The target is a YraN family protein from Gammaproteobacteria, and the sequence used here may be a single domain of it.

Target sequence: MRTWRQRRGRAAENRALAAARERGLTCLARNFQCRQGELDLVLDDGDEVVIVEVRYRNRTDYGDPAATVNAAKRRRIIAAARLFLLAHPALGDRGVRFDVVAVGPGERLEWIEAAFDADNW

The site combines a stretch of strand and loop, Cys27 to Arg35, with a largely helical patch made of Leu83, Phe84 and Ala87 to Leu91. Arg21 lies on a helix nearby. The binder is an 81-residue minibinder.

Starting sequence: MTDYTVNVRKERETPDRVRLRITVEDEDGESFSLTIDFPRDDEPGDLSGLSPAIRREVRRAIRRMRRRDLRSARIRFRAPR

Predicted structure:
């Protein structure tokens, strides 16, 4: 049985994807899962592969949405991104960018490009 | 050449859209999965998240699922890693 939080997470993901399409990004994969980790959205901007972590932001959240993706989560995202690219050799020469999208109440959405780096990419 | 097993399963279907879960497992037990979502009456347009060989087999599986009104399909095939 799906909880209210799970339904909210899906809605936030759908809103992020709609925003990505408005920005001219195309979707390569959703909810990519492997042993190493998970990726919410894998997108293509024509130049880079854009990995998007989607966060739901409460009305009381004042902090930087990128700060809510801790070091452990970042490592798992980076590991999953590496596996994704290994499975897609045609994309192997592209740069990779890690974005965070914070979805809030109503139609609020904040897109943070290059929210964190993979040092040895 | 590697043996692959691909499973395609409907997660959600509305009059307008179909959501599929695709799971890929190789002969060594390594696996990954992803979700695609596309208009019900179209070919799935955005399969670029899959290698060409896997993409071809997924499209074949989707066509078979439509023809036979199946909720899932399993395909085994050999392809370069």

All structures and binding effects described here are computed predictions, not laboratory measurements. The starting design, which cannot be placed on the target with confidence, is the first baseline. Each round alters the baseline, and a variant that outperforms it takes its place.

Round 1 changes Ser51 to Ala in a binder loop, and the variant performs on a par with the baseline in silico. The substitution only removes a hydroxyl, and neither version has a reliable position on the target. Ser51 stays.

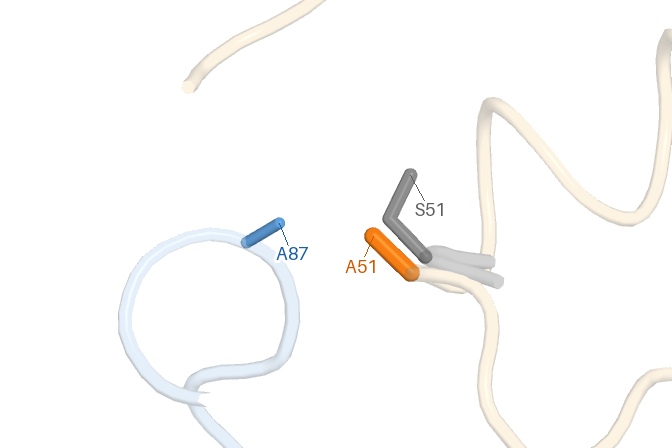
Ser51 to Ala near target Ala87, with the old side chain in gray, the new one in orange and target residues in blue. Each close-up shows one of several predicted models, with close polar atoms joined by dashes; the discussion ignores those that don't recur across predictions.

Round 2 takes Gly49 to Leu in the binder's first helix, and it underperforms in silico. Leucine generally suits a helix better than glycine, but the complex remains undefined, so there are no contacts to explain the result.

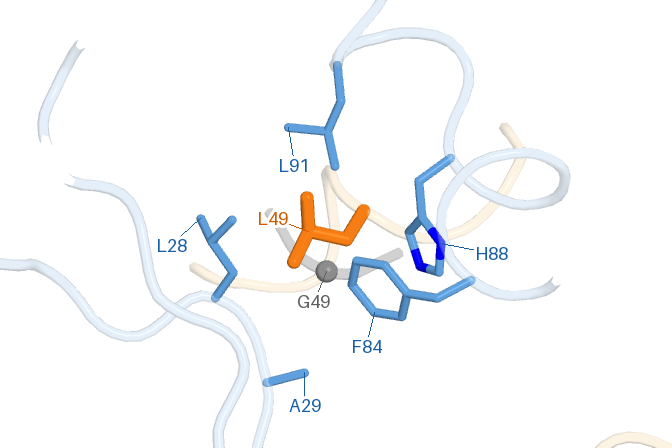
Gly49 to Leu with target Leu28, Ala29, Phe84, His88 and Leu91.

Ser31 to Thr, in the binder's third strand, underperforms in silico in round 3. Threonine is usually comfortable in a strand, but with the binder still unplaced the cause is unclear.

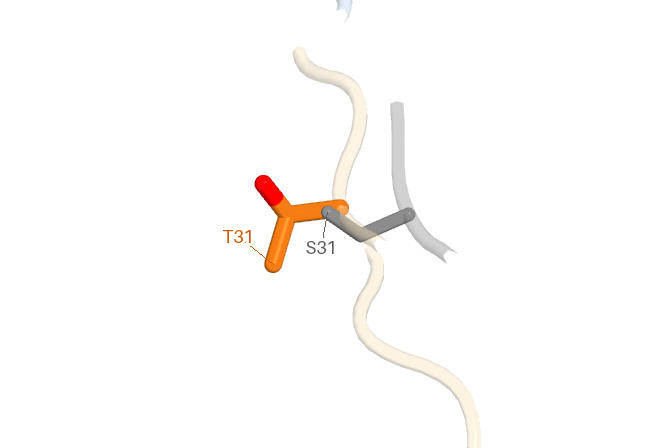
Ser31 to Thr, with no target residue close enough to draw.

Round 4 tries Leu34 to Asn on the same strand, and this variant underperforms in silico. A short amide replaces a hydrophobic side chain without producing a credible complex, and the starting design remains the baseline.

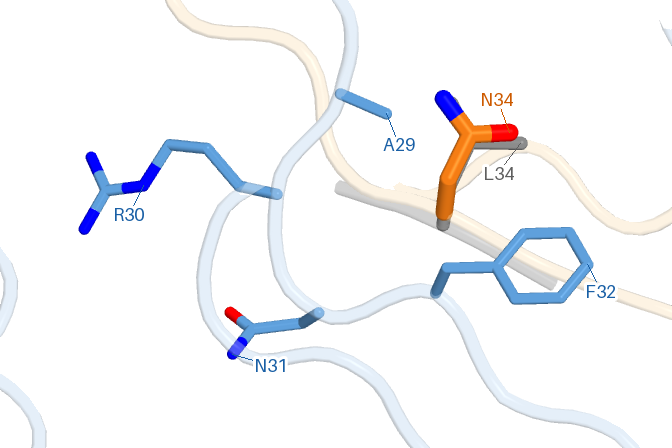
Leu34 to Asn beside target Ala29, Arg30, Asn31 and Phe32.

Round 5 pairs Leu34 to Ser with Asp46 to Ile, and together they outperform the baseline in silico by a wide margin. A well-defined complex now appears. Ser34 rests against target Phe32, while Ile46, in the first helix, meets target Leu28, Phe84 and His88. Trading a carboxylate for a hydrocarbon plausibly suits that largely nonpolar patch, although neither substitution is tested alone. Both are carried forward.

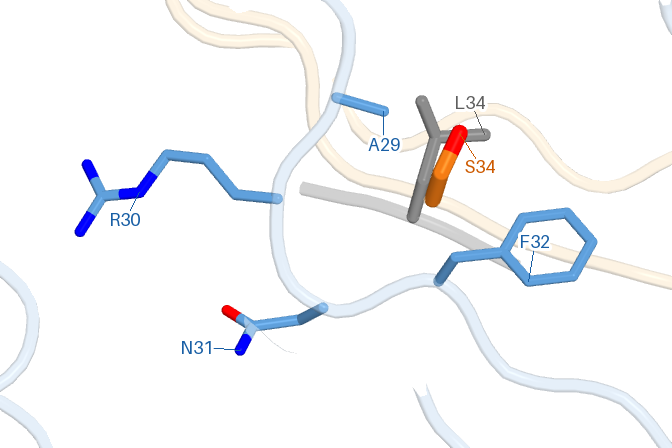
Leu34 to Ser beside target Ala29, Arg30, Asn31 and Phe32.

In round 6, Arg21 to Ile in the binder's second strand underperforms heavily in silico. The arginine hydrogen bonds to target Gln33 and the backbone of target Asn31. Isoleucine has neither the reach nor the polar groups for this, and the binder loses its defined position, though that need not be due to the missing bonds alone.

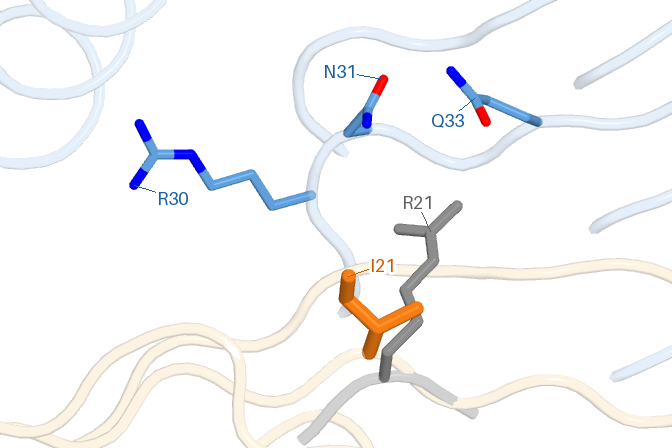
Arg21 to Ile with target Arg30, Asn31 and Gln33.

Round 7 changes Ser33 to Phe, which underperforms by a large margin in silico. Binder Ser33 pairs with target Gln33 through a main-chain hydrogen bond, as strands do in a sheet. Phenylalanine has the same backbone groups, yet the placement becomes unreliable, so the ring may crowd the pairing.

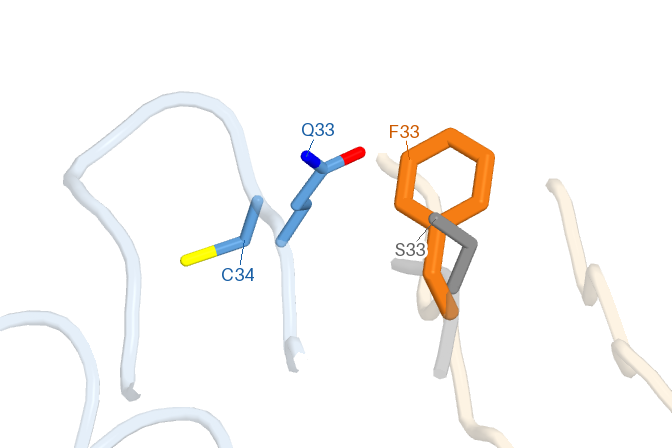
Ser33 to Phe, laid onto the earlier design's pose, with target Gln33 and Cys34.

Ser33 to Lys and Leu50 to Gln come together in round 8, and the variant greatly underperforms in silico. In the baseline, Ser33 pairs with target Gln33, and Leu50, in a binder loop, leans on target His88. The variant has no dependable pose. Either a long, charged side chain at the strand pairing or a polar one in the loop could be responsible.

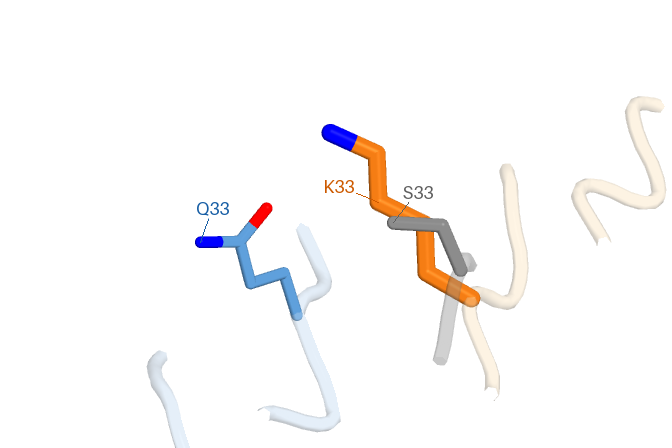
Ser33 to Lys, laid onto the earlier design's pose, with target Gln33.

Round 9 combines Arg19 to His with Leu50 to Tyr and falls far behind, underperforming in silico. Arg19, on the binder's second strand, sits close to target Arg30, so replacing it might ease a repulsion. Any such benefit is hidden, because the complex is no longer well defined. Tyrosine may be too bulky for leucine's place against target His88, but the two effects cannot be separated.

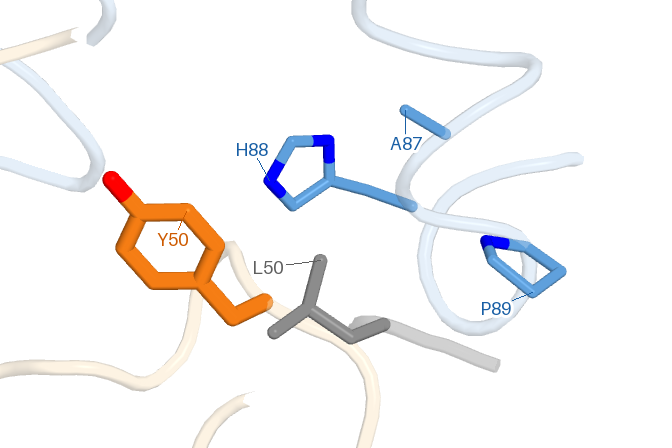
Leu50 to Tyr with target Ala87, His88 and Pro89.

Round 10 returns to Gly49 to Leu, which now outperforms the baseline in silico. Glycine offers a backbone hydrogen bond to target Ala90, whereas leucine brings a side chain against target Leu28 and Leu91. Binder Glu30 also gains contact with target Arg35, and binder Ser51 forms a main-chain hydrogen bond with target Ala87. The contrast with round 2 suggests that this leucine helps only once the binder is seated with a hydrophobic patch in reach. Leu49 is kept.

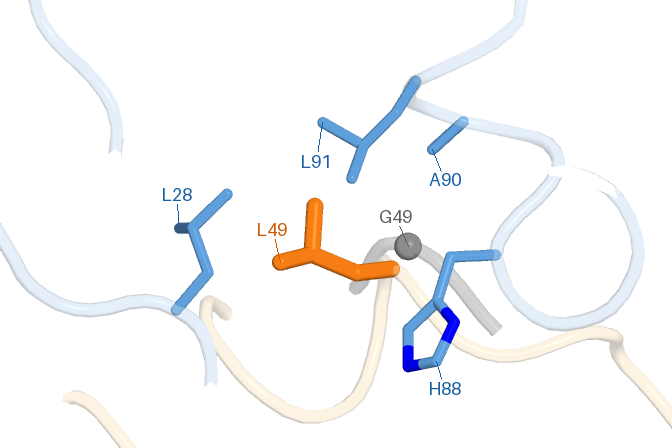
Gly49 to Leu with target Leu28, His88, Ala90 and Leu91.

With Arg21 to Trp in round 11, performance in silico is essentially unchanged. The arginine lies against target Asn31 and hydrogen bonds to it and to target Gln33, while tryptophan makes no consistent contact. Those bonds are apparently dispensable, so their loss does not by itself explain round 6. A large side chain without isoleucine's branching near the backbone may be what matters. Arg21 stays.

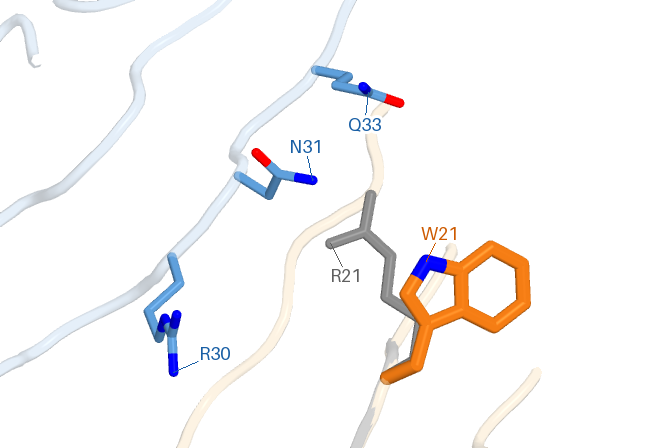
Arg21 to Trp with target Arg30, Asn31 and Gln33.

Round 12 swaps Leu49 to Ile, and the variant underperforms severely in silico. Isoleucine still touches target Leu28 and Leu91 and adds His88 and Ala90, but binder Ser51 loses its backbone bond to target Ala87. The beta-branched side chain may shift the helix and the following loop, in which case shape counts for more here than added contact.

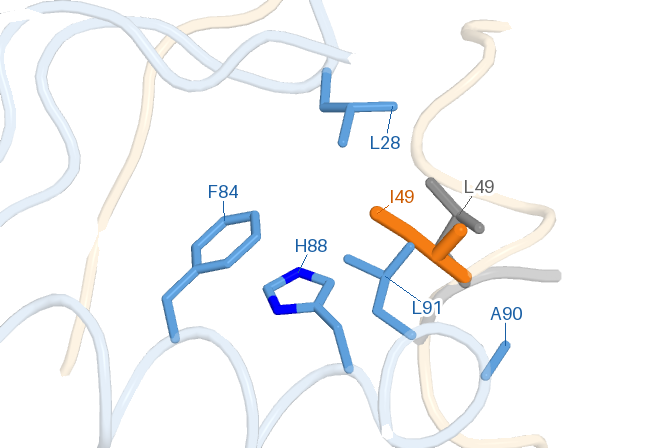
Leu49 to Ile with target Leu28, Phe84, His88, Ala90 and Leu91.

Round 13 makes Arg21 to Ala and Ser51 to Thr, a combination that strongly underperforms in silico. Arg21 had engaged target Asn31 and Gln33, and Ser51 had bonded to the backbone of target Ala87 while resting on Pro89. No trustworthy complex remains. Lost bulk at 21 or an extra methyl in the close-fitting loop could each account for this.

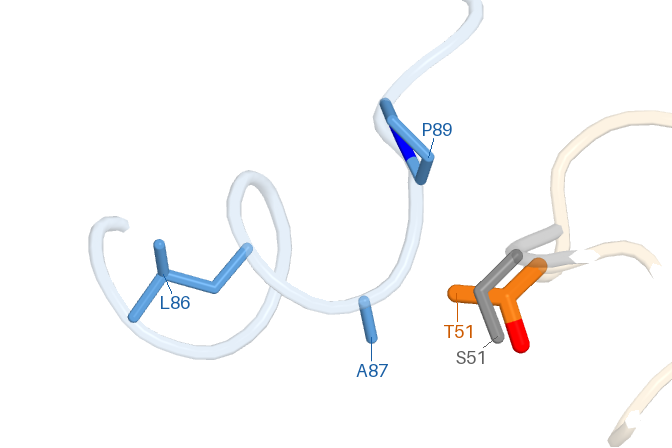
Ser51 to Thr with target Leu86, Ala87 and Pro89.

Leu50 to Met outperforms the baseline in silico in round 14. Leucine sits against target His88, whereas methionine only grazes Ala87, His88 and Pro89, and binder Leu49 loses contact with target Leu91. The contacts do not explain the gain, though a flexible side chain may let the loop settle more easily. Met50 joins the baseline.

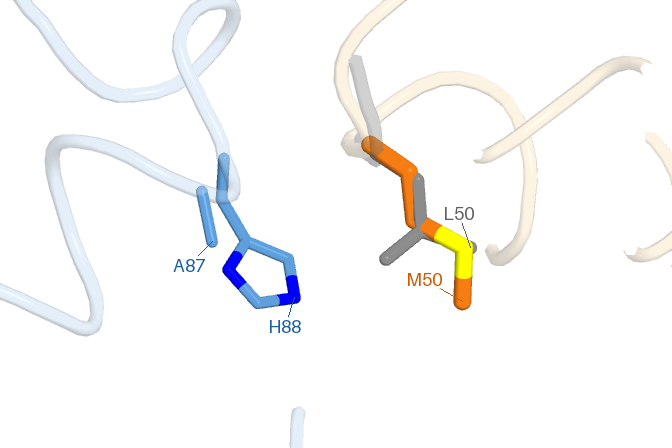
Leu50 to Met with target Ala87 and His88.

Round 15 changes Ile36 to Met in the binder's third strand, and it underperforms in silico. Isoleucine fits against target Ala29, while methionine just brushes Leu28. Binder Ile46 moves from target Leu28 to Phe84 and His88, and binder Leu49 picks up His88. Binder Ser51 loses its hold on target Ala87 and Pro89. Isoleucine probably helps keep both strand and helix in position, and it is retained.

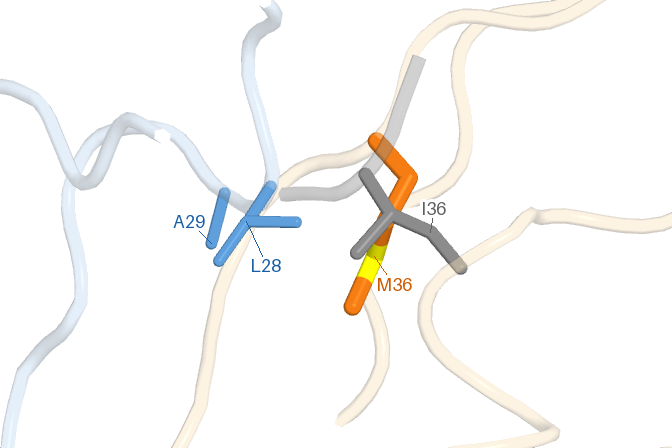
Ile36 to Met with target Leu28 and Ala29.

Round 16 brings Ser34 to Gln together with Ser51 to Ala, and the pair outperforms the baseline in silico. Glutamine keeps serine's contact with target Phe32, adds Ala29 and hydrogen bonds to His88, linking the two parts of the site. Ala51 preserves the backbone bond to target Ala87 and the contact with Pro89. The new interactions point to Gln34, but its contribution is not isolated, and round 1 tested Ala51 only in an unplaced binder. Both are carried forward.

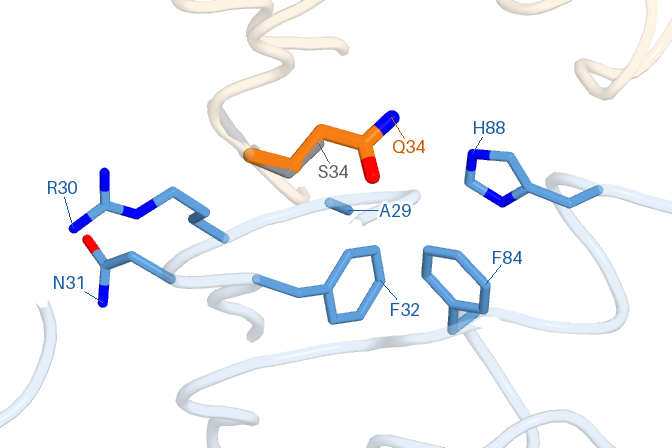
Ser34 to Gln with target Ala29, Arg30, Asn31, Phe32, Phe84 and His88.

In round 17, Gln34 to Asp underperforms drastically in silico. The contacts with target Ala29, Phe32 and His88 give way to an uncertain placement. Shortness alone is an unlikely cause, since serine is tolerated here. More probably, a carboxylate is costly to bury against these mostly nonpolar neighbors.

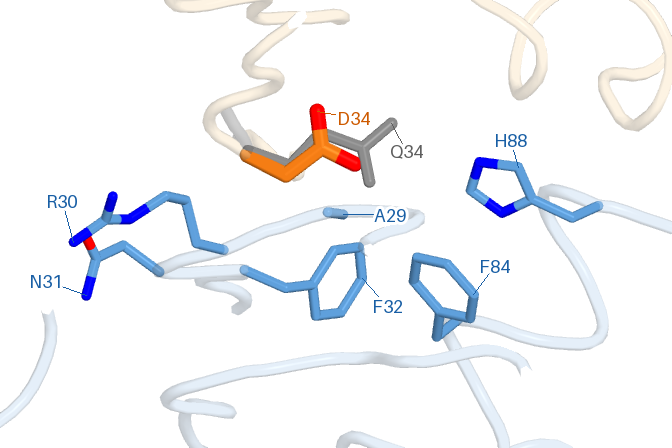
Gln34 to Asp with target Ala29, Arg30, Asn31, Phe32, Phe84 and His88.

Round 18 tries Thr35 to Ile in the third strand, and the variant is level with the baseline in silico. Both beta-branched residues lie against target Arg30 and pair with its backbone, so the hydroxyl seems unnecessary. Binder Ser33 gains a hydrogen bond to target Gln33, while binder Arg21 loses its bonds to target Asn31 and Gln33. Thr35 stays.

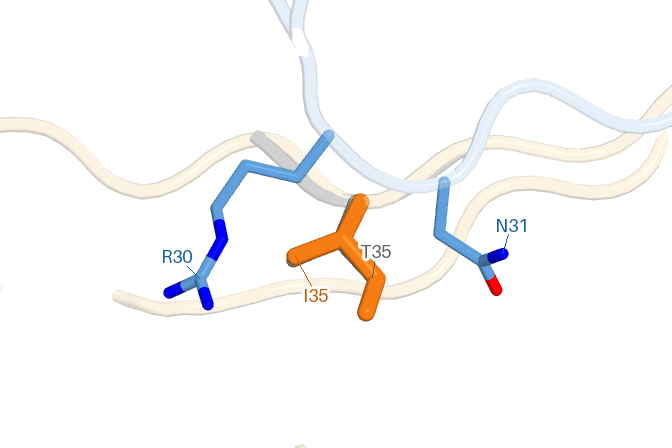
Thr35 to Ile with target Arg30 and Asn31.

Ser33 to Asp, in round 19, underperforms in silico. The main-chain pairing with target Gln33 survives, but binder Arg21 loses its bond to that residue, and binder Arg19 is no longer close to target Arg30. The carboxylate may disturb the neighboring side chains. Taken with rounds 7 and 8, this suggests a preference for something small and uncharged.

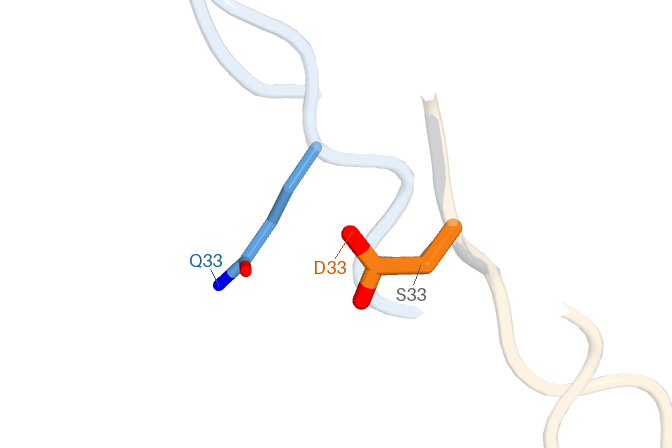
Ser33 to Asp with target Gln33.

The best design is the baseline from round 16, which far outperforms the start in silico and has a confidently predicted interface. It carries Leu34 to Gln, Asp46 to Ile, Gly49 to Leu, Leu50 to Met and Ser51 to Ala.

Final sequence: MTDYTVNVRKERETPDRVRLRITVEDEDGESFSQTIDFPRDDEPGILSLMAPAIRREVRRAIRRMRRRDLRSARIRFRAPR

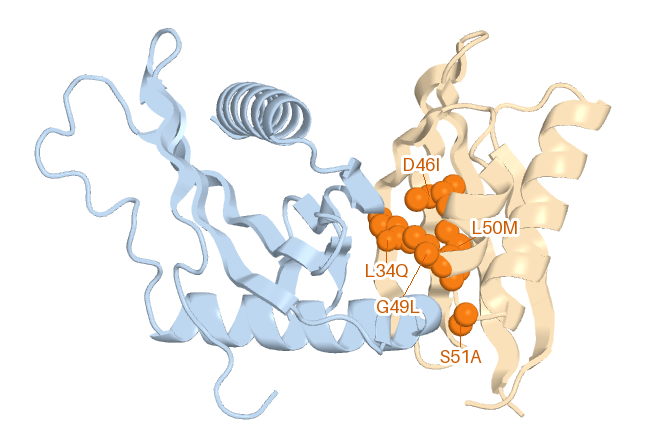
The whole final complex, with the target in pale blue, the binder in pale orange and side chains that differ from the start as orange spheres.

The predictions favor a binder that lays a strand alongside the target's, with the backbones of binder positions 33 and 35 pairing with target Gln33 and Arg30. Serine suits 33, threonine or isoleucine suits 35, and isoleucine is preferred to methionine at 36. At 34 the best design has a neutral glutamine, long enough to span target Ala29 and Phe32 and reach His88. Binder Phe32 against target Phe32 and Ala87, and a salt bridge from binder Glu30 to target Arg35, complete this side, though neither residue is varied.

On the helical side, the models favor hydrophobic Ile46 against target Leu28, leucine at 49 and flexible methionine at 50, although the last two show no firm contacts in the final complex. A small residue at 51 lets the backbone meet target Ala87 beside Pro89. Binder position 21 accepts arginine or tryptophan.

The predictions argue against bulk or charge at binder position 33, aspartate at 34 and isoleucine at 21 or 49. Glutamine or tyrosine at 50 and threonine at 51 are suspect, but appear only alongside other substitutions. Binder Arg17 and Arg19 remain close to the like charges of target Arg21 and Arg30, and whether relieving that would improve predicted binding is unresolved.